The target is a Suppressor of fused (SUFU) protein from Micrococcaceae, possibly one domain of it: MTFFQDLPVPELPRRGRTIRYVPPVWAGAPRHELPAVVGVGRFLHLSPTFVMAVEAVKVYSTGCLFDLSWKLRRHDENDEEWAELNASFFSQPHARWAKAGMPLAALLCGVEFADGSKASTGAMLNRPHPAPDAPQPEPPVVLFQGQGGSGGDDEMAASGTLWLWPLPPAGAMRLVTQWTDMGMPETSIDLDGTQLRDAAAGARQYWPEGDGE

The starting design is a 72-residue minibinder: MDIEEILRELMKEFFKKFNKKGDGKSKSFSFPIDKDDDGKFDVRPHFSDDDDDDDYEFFRLILKLYYLLLFQ

The two are predicted to dock like this:
Amino acid sequence: MTFFQDLPVPELPRRGRTIRYVPPVWAGAPRHELPAVVGVGRFLHLSPTFVMAVEAVKVYSTGCLFDLSWKLRRHDENDEEWAELNASFFSQPHARWAKAGMPLAALLCGVEFADGSKASTGAMLNRPHPAPDAPQPEPPVVLFQGQGGSGGDDEMAASGTLWLWPLPPAGAMRLVTQWTDMGMPETSIDLDGTQLRDAAAGARQYWPEGDGE
Amino acid sequence: MDIEEILRELMKEFFKKFNKKGDGKSKSFSFPIDKDDDGKFDVRPHFSDDDDDDDYEFFRLILKLYYLLLFQ
């Protein structure tokens, strides 16, 4: 008796063929690459009702993917106030920042490097889903992607990723975040850009193309 | 009111209804966000109780509209 062969197998519908979308190299992690993982485990913000954390950085040959998580718990809000917070909590960064040059009340993420260069998600909001041949933007690039969430009448949770391209230069760097709607002022954590850059050598291809790879 | 503010107001109305439907049991929901192989976002909300399909369809619509705006 083998465990998986003896389980009931549901009949699955036949899938039609799809054309695989392959984003430009600057728009996301390489599809067939196992990243090196650098543990972080630090709070970007910690208050009695709202927390946001950086859990880890997945380092690829071309860039870094920051794993972010955040939670909101209900304290003394009435139902109307709680609904307002819920709506704000699940609002994605979008075109609001581009309007009138005013800072967004929604989540903003950015990076700053030792040489003074920086990038933010505010500059990338409302950009079209890039075609595979889209012109490369000026580096550095940061892109935010929500991974979903959950909640109920007393707590909300969500997670997402921040893609940084290209790999950071050597030296110190900062991850900077702000989320005024959640009471999170501009805050930052220091990270080691050299460590992240060096970790990229540990990334591995799933299926190398040629001999000796 | 622009489209972003409209969508935020719709989401607020969803949560007002969701939070007010207390019957002595906590209600919960979850929704993963994923890209399938053709690059389209797939959002499939799940609610803890099994008796309110209107909440599923309304919330799914709001989420899809948010994601369409971000990527169009």
């Amino acid at each position: 008796m083998t465990f998986f062969q003896d389980l009931p197998v549901p009949e699955l519908p036949r899938r039609g063929r799809t054309i695989r979308y392959v984003p430009p190299v600057w728009a996301g992690a390489p599809r067939h690459e196992l990243p090196a993982v650098v543990g972080v485990g630090r709070f970007l913000h910690l208050s009695p009702t709202f927390v946001m954390a950086v859990e880890a950085v997945k380092v690829y040959s071309t860039g870094c993917l920051f794993d972010l998580s955040w939670k909101l718990r209900r304290h003394d809000e009435n139902d109307e106030e709680w609904a307002e917070l819920n709506a704000s909590f699940f609002s994605q960064p979008h075109a609001r920042w581009a309007k009138a040059g005013m800072p967004l009340a929604a989540l903003l993420c950015g990076v700053e490097f030792a040489d003074g260069s920086k990038a933010s998600t505010g500059a990338m909001l409302n950009r079209p889903h890039p075609a595979p041949d889209a012109p490369q933007p000026e580096p550095p690039v940061v892109l935010f992607q929500g991974q979903g969430g959950s909640g109920g009448d007393d707590e909300m949770a969500a997670s997402g990723t921040l893609w940084l391209w290209p790999l950071p230069p050597a030296g110190a760097m900062r991850l900077v975040t702000q989320w005024t709607d959640m009471g999170m002022p501009e805050t930052s954590i220091d990270l080691d850009g050299t460590q992240l850059r060096d970790a990229a050598a540990g990334a591995r291809q799933y299926w190398p193309e040629g001999d000796g790879e | 009111m622009d489209i972003e503010e409209i969508l935020r107001e719709l989401m607020k109305e969803f949560f007002k209804k969701f939070n007010k439907k207390g019957d002595g049991k906590s209600k919960s929901f979850s929704f993963p966000i994923d890209k399938d192989d053709d690059g389209k976002f797939d959002v499939r909300p799940h609610f803890s109780d099994d008796d309110d399909d209107d909440d599923y369809e309304f919330f799914r619509l709001i989420l899809k509209l948010y994601y369409l705006l971000l990527f169009q």

Every structure and outcome below is computed, not measured: binding is predicted from how a model rates the interface, and nobody yet knows whether any of these designs binds.

The site on the target combines several surfaces. One helix shows acidic E80 and E84 beside small A83 and A87, and F90 lies just beyond. A glycine-rich strand segment runs from Q145 to G152, with M156 nearby. H94, R96 and P128 sit towards the edges.

In the starting model, the binder's helix 1 lies along the target's acidic helix, where R8 and K12 form salt bridges with E84, and K16 with E80. The binder's strand 1 pairs with the glycine-rich strand through F29, F31 and I33. Helix 2 adds contacts near S91, Q92 and H94.

## Step 1: F29→K

Problem: F29, on the binder's strand 1, packs on the target's F90, S150, G151 and M156, and its backbone hydrogen-bonds with that of G151. Can a long, charged lysine take its place?

Solution: Predicted binding is far weaker, so F29 stays. The model finds no dependable placement for K29, leaving no new contacts to read. A likely reason is that a charged side chain is a poor substitute for an aromatic ring beside F90 and M156.

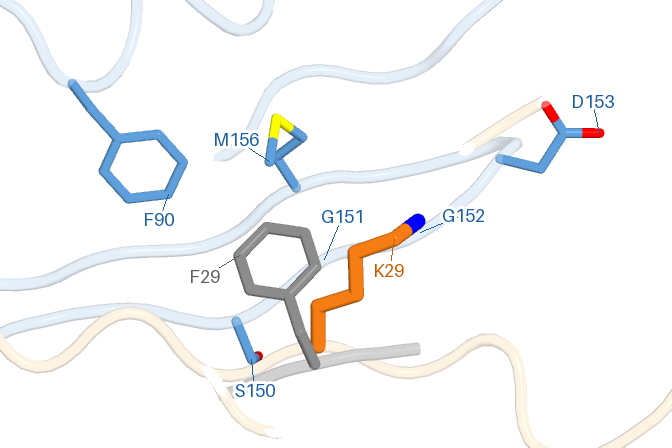
Close-up of F29→K, with the old side chain in gray, the new one in orange and target residues including F90, S150, G151 and M156 in blue. Dashes in these pictures mark polar contacts in a single prediction; the description keeps to bonds found in a majority of the models.

## Step 2: D38→N

Problem: D38 sits in a binder loop, with only glancing contact to the target's T18, I19 and Y21. Does its negative charge matter there?

Solution: Predicted binding hardly changes, and the best design so far keeps D38. N38 still grazes I19 and Y21. With so little contact before or after, the lost charge probably has little to act on.

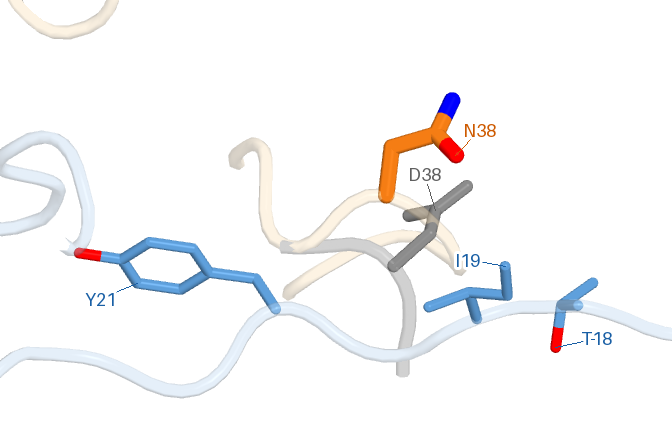
Close-up of D38→N near the target's T18, I19 and Y21.

## Step 3: F71→T

Problem: F71 is near the end of the binder's helix 2, lightly touching the target's R127 and P128. What happens when this large ring becomes a small, partly polar threonine?

Solution: The modelled interface is about as good as before, and the swap is not kept. T71 makes similarly light contact with N126, R127 and P128. Nearby, Y66 gives up its packing on H94, while its side chain gains a hydrogen bond to the backbone of Q92. The ring was probably too loosely engaged for its loss to count.

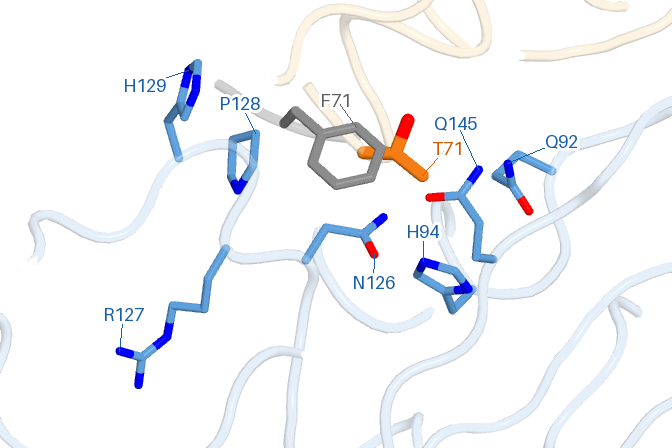
Close-up of F71→T, with the target's N126, R127 and P128 among the residues drawn.

## Step 4: L70→Q

Problem: L70, also on helix 2, just brushes the target's H94. Would a polar glutamine do more at this edge?

Solution: There is no real difference in predicted binding, so L70 remains. Q70 does pack on the target's Q92, but M11 on helix 1 no longer packs on F90. The two changes may offset each other, though the contacts can't prove it.

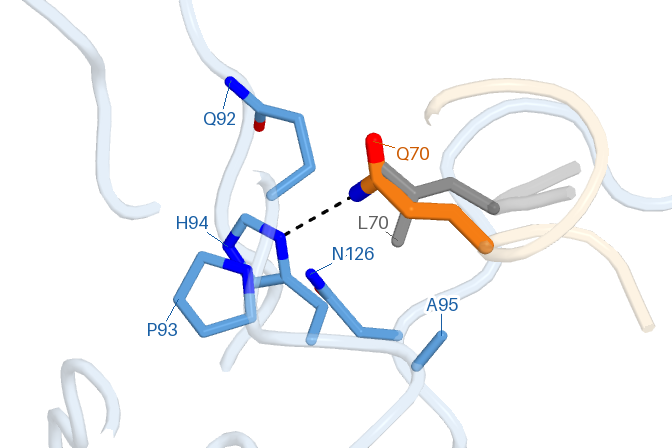
Close-up of L70→Q beside the target's Q92 and H94.

## Step 5: F31→N

Problem: F31 lies mid-strand on the binder, packing on the target's F90, G148 and G149, with a backbone-to-backbone hydrogen bond to G149. Can a short, polar asparagine hold this position?

Solution: The modelled interface deteriorates sharply, and F31 is retained. N31 has no placement that can be trusted. Asparagine is smaller and more polar than phenylalanine, so it probably can't replace the ring's packing on F90.

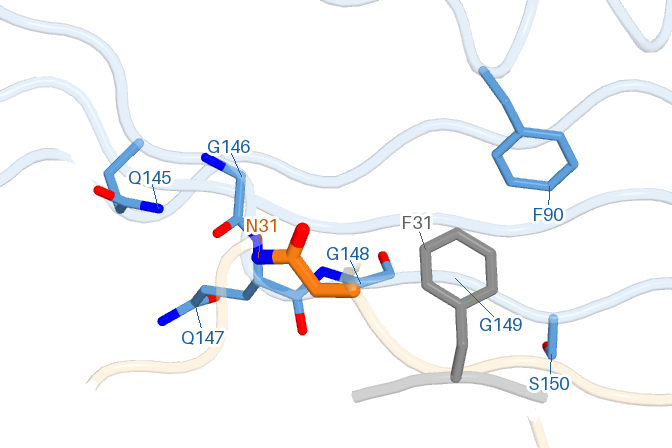
F31→N laid onto the earlier design's pose, near the target's F90, G148 and G149.

## Step 6: K27→R

Problem: K27 is in the loop before strand 1, skimming the target's G151, G152 and D153. Does exchanging one positive side chain for another improve its hold?

Solution: Predicted binding stays level, and K27 is kept. R27 skims the same three residues, although M11 loses its packing on F90 elsewhere. Since both side chains are long and positively charged, a similar result is unsurprising.

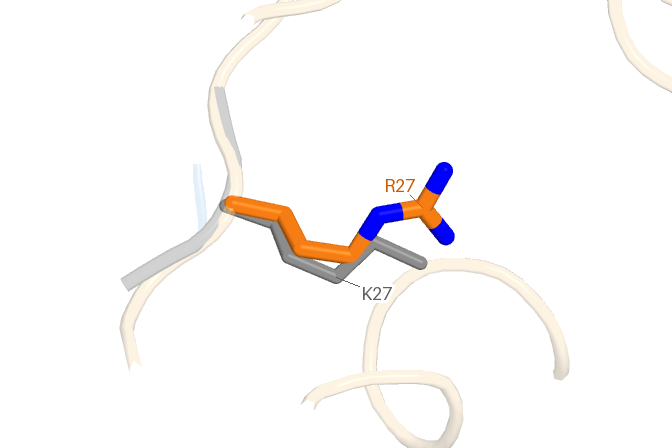
Close-up of K27→R, with no target residue near enough to be drawn.

## Step 7: L70→I

Problem: Back at L70, which only brushes the target's H94, the swap is now to isoleucine, equally greasy but branched differently. Does shape matter here?

Solution: The prediction barely moves, and the best design so far is unchanged. I70 packs more firmly on H94, yet this brings no clear benefit. Like glutamine before it, isoleucine suggests a position that tolerates different side chains.

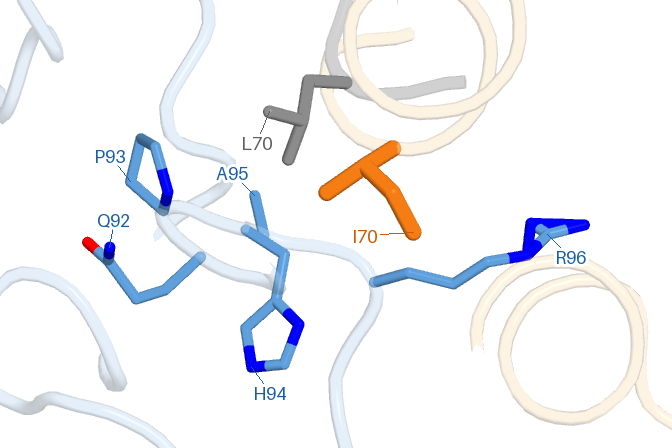
Close-up of L70→I, with the target's Q92 and H94 among the residues drawn.

## Step 8: F15→R

Problem: F15 sits on helix 1, packing on the target's A83, N86, A87, F90 and M156. With acidic residues elsewhere on the target's helix, could an arginine work here?

Solution: This version is predicted to bind more weakly, so F15 stays. The model gives R15 no reliable position. The immediate surroundings are mostly nonpolar, which probably makes a charged side chain costly.

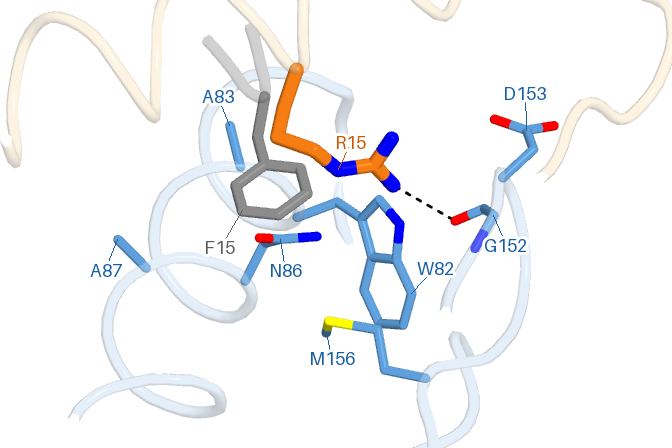
Close-up of F15→R, with the target's A83, N86, A87 and M156 among the residues drawn.

## Step 9: F71→W

Problem: F71 touches the target's R127 and P128 only lightly. Can the larger ring system of tryptophan get a better grip?

Solution: Predicted binding is essentially the same, and F71 is retained. W71 does pack on P128, as its size might suggest, but M11 loses its packing on F90. Neither the smaller threonine nor the larger tryptophan makes a clear difference at this position.

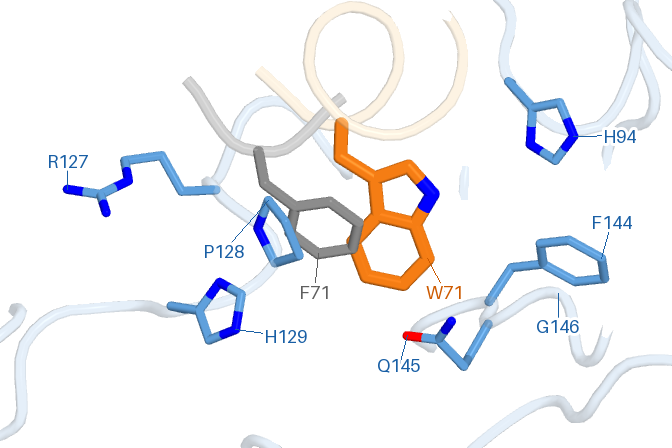
Close-up of F71→W, with the target's R127 and P128 among the residues drawn.

## Step 10: F31→Q

Problem: F31 packs on the target's F90, G148 and G149. Glutamine is longer than the asparagine tried earlier, so can the extra reach make up for losing the ring?

Solution: It is predicted to bind much more weakly, and F31 stays. Q31, too, lacks a credible placement. Extra length doesn't rescue a polar side chain here, which suggests that the aromatic ring itself matters.

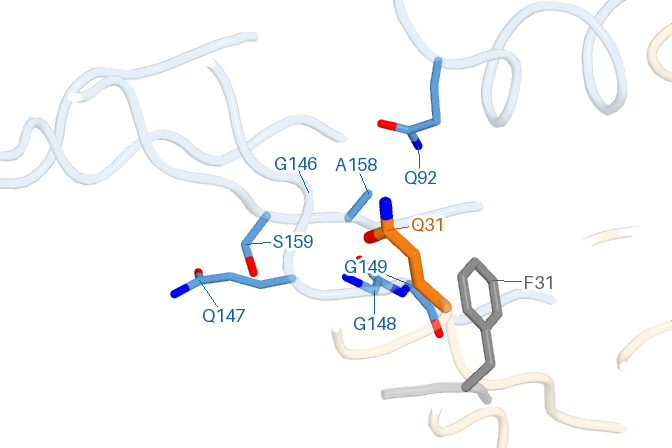
F31→Q laid onto the earlier design's pose, with the target's G148 and G149 among the residues drawn.

## Step 11: Q72→H

Problem: Q72 is the binder's last residue and has no steady contact with the target. Can histidine give the chain end something to do?

Solution: Predicted binding is little altered, so the swap isn't carried forward. The backbone of H72 forms a hydrogen bond to the target's R127, but the histidine side chain adds no listed contact. One bond at the chain end is apparently not enough to shift the prediction.

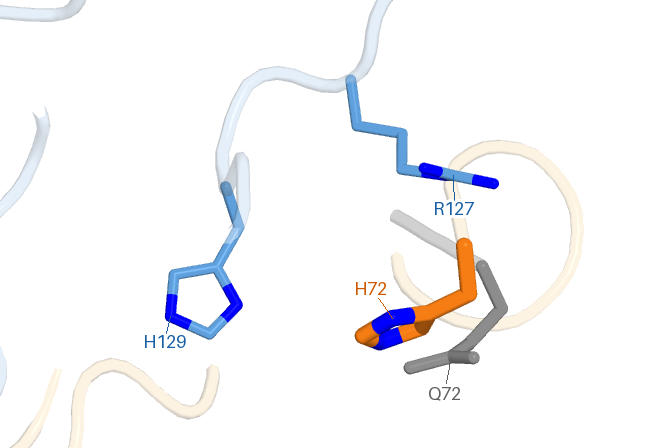
Close-up of Q72→H near the target's R127 and H129.

## Step 12: S26→P

Problem: S26, in the loop leading to strand 1, grazes the target's D153. Would rigid proline suit this loop?

Solution: The modelled interface holds steady, and S26 is kept. P26 grazes D153 just as serine does. With contact this slight on both sides of the swap, a neutral result is reasonable.

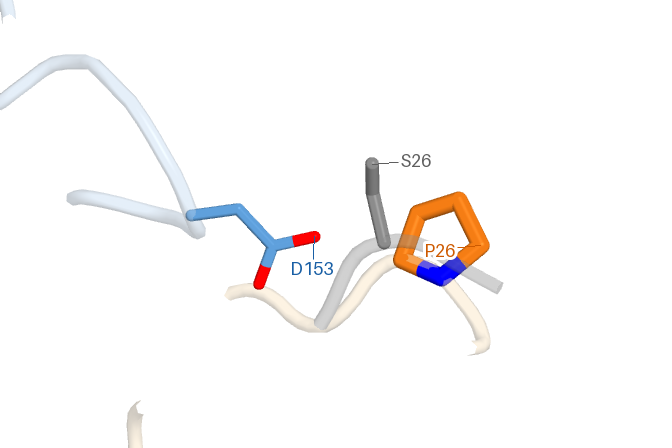
Close-up of S26→P beside the target's D153.

## Step 13: S26→M

Problem: The same serine, lightly touching the target's D153, now becomes methionine. Does a longer, greasy side chain find something to pack on?

Solution: Again the prediction is much the same, and S26 remains. M26 has no steady target contact. M11 also loses its packing on F90, and I33 its backbone hydrogen bond with Q147, so the contacts alone don't explain why the outcome holds up.

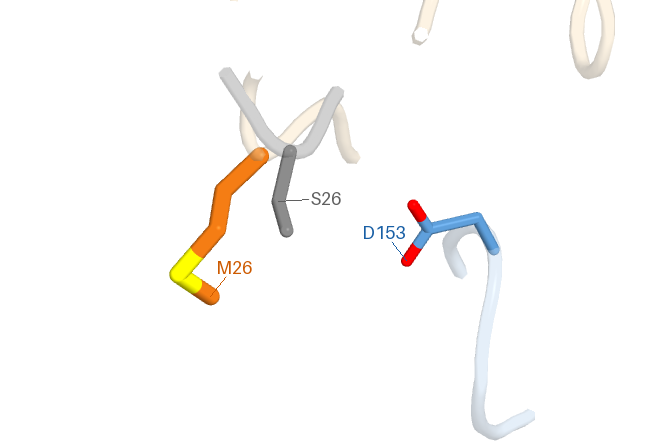
Close-up of S26→M beside the target's D153.

## Step 14: D2→E

Problem: D2, near the start of the binder, comes close to the target's K99 without settling on it. Can glutamate, with the same charge and a longer reach, do better?

Solution: Predicted binding is roughly unchanged, and D2 is retained. E2 makes no steady contact. Elsewhere, R8 gains a hydrogen bond to S91 while Y66 stops packing on H94. Extra reach alone doesn't secure a partner for the charge.

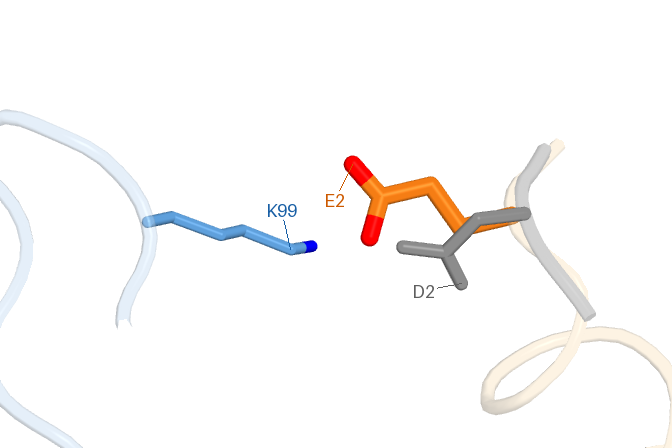
Close-up of D2→E near the target's K99.

## Step 15: F15→L

Problem: F15 packs on the target's A83, N86, A87, F90 and M156, and arginine fares worse there. Is leucine, greasy but without a ring, enough?

Solution: Predicted binding is about equal, so the best design so far keeps F15. L15 itself packs only on N86. Around it, N19 gains contacts with D153, R8 shifts its packing from S88 to A87, and M11 loses its packing on A87. Set beside arginine, the result suggests that this position needs a nonpolar side chain more than a ring.

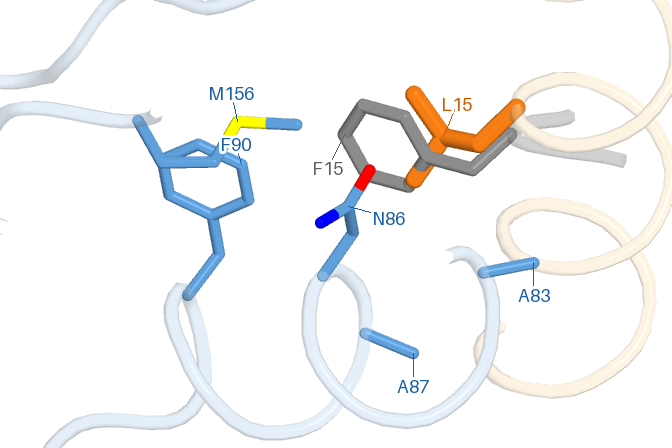
Close-up of F15→L beside the target's A83, N86, A87, F90 and M156.

## Step 16: F31→Y

Problem: F31 packs on the target's F90, G148 and G149, and neither asparagine nor glutamine can stand in for it. Tyrosine keeps the ring and adds a hydroxyl. Is that polar group welcome?

Solution: Predicted binding is far stronger, and F31→Y becomes part of the best design so far. Y31 keeps the old packing and the backbone bond to G149, and adds packing on S150. Elsewhere, E4 engages W97 and S26 hydrogen-bonds to D153, while F15 and K16 lose some packing. The likely advantage is an aromatic ring that also carries a polar group, though the contacts can't say how much each change contributes.

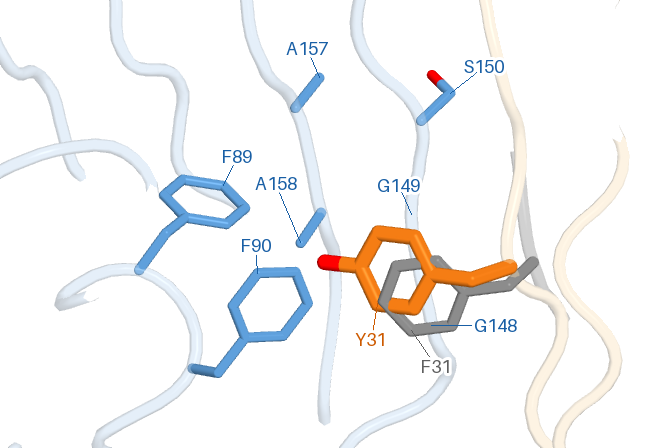
Close-up of F31→Y, with the target's F90, G148, G149 and S150 among the residues drawn.

## Step 17: Q72→N

Problem: With Y31 in place, the chain end is revisited. Q72 still has no steady target contact, so does the shorter asparagine help?

Solution: The prediction stays about where it was, and Q72 is kept. N72 only skims the target's R127, and F15 loses its packing on A83. As with histidine, the chain end seems too loosely engaged to matter much.

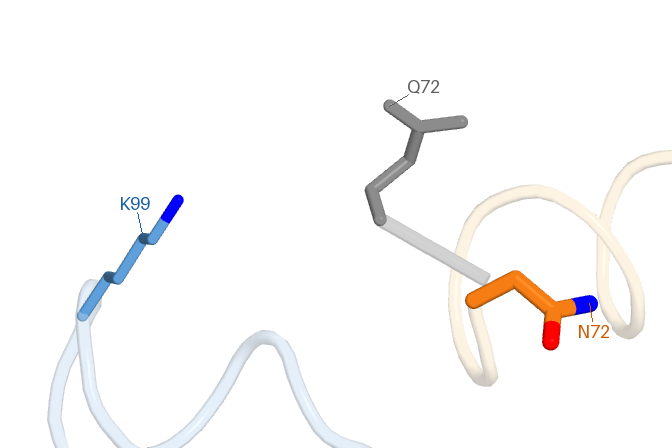
Close-up of Q72→N, with the target's K99 drawn.

## Step 18: Y67→F

Problem: Y67, on helix 2, lightly touches the target's F90. The swap to phenylalanine removes only its hydroxyl. Is that group useful here?

Solution: The modelled interface improves, and Y67→F joins F31→Y in the best design so far. F67 now packs on F90, F41 gains packing on P128, and L70 on Q92. Y66 loses its hydrogen bond to the backbone of F90. A plain ring probably suits the greasy face of F90 better than one carrying a hydroxyl.

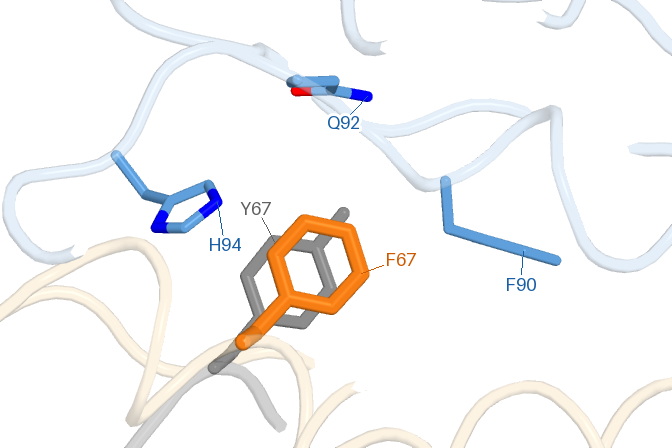
Close-up of Y67→F beside the target's F90, Q92 and H94.

## The final design

The overall best carries two swaps, F31→Y and Y67→F, and its predicted binding is far stronger than that of the starting design: MDIEEILRELMKEFFKKFNKKGDGKSKSFSYPIDKDDDGKFDVRPHFSDDDDDDDYEFFRLILKLYFLLLFQ

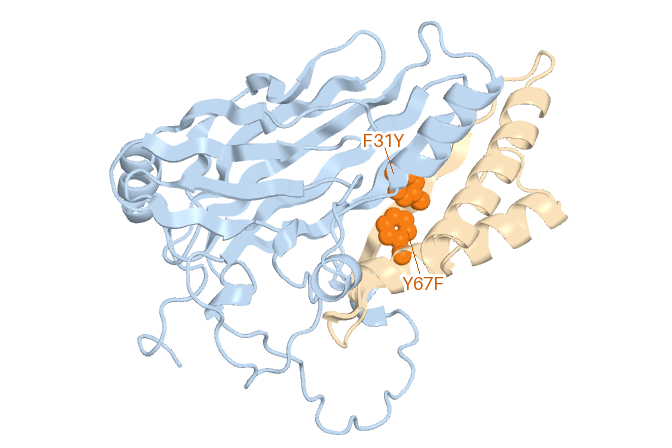
The whole final complex, with the target in pale blue, the binder in pale orange and the side chains of Y31 and F67 as orange spheres.

## What this target wants from a binder

The predictions favor a binder that surrounds F90 with nonpolar and aromatic side chains while pairing a strand with the target's glycine-rich segment. In the final model, M11, F15, Y31, F59, L63, Y66 and F67 all pack on F90.

Position 31 gives the clearest lesson. It favors an aromatic ring, with tyrosine well ahead of phenylalanine, while asparagine and glutamine are strongly disfavored. Position 29 also appears to need a nonpolar side chain, though lysine is the only alternative tried. Position 15 accepts phenylalanine or leucine but not arginine. At position 67, phenylalanine is preferred to tyrosine, so a hydroxyl that seems to help at one position can be a drawback at another.

Positive charge belongs opposite the acidic helix. R8, K12 and K16 form modelled salt bridges with E80 or E84, and R8 also with D181. This fits simple charge pairing, but none of the three was varied, so their importance is inferred.

Positions 2, 27, 38, 70, 71 and 72 tolerate the swaps tried and offer little predicted gain. Position 26 also tolerates proline and methionine, but both were tried before S26 gained its hydrogen bond to D153, so that freedom may not carry over to the final design.

Above all, the predictions advise against placing charged or non-aromatic polar side chains where the binder's strand and first helix meet F90 and its nonpolar neighbours. They also caution that a new contact at the edge does not, by itself, mean that predicted binding will improve.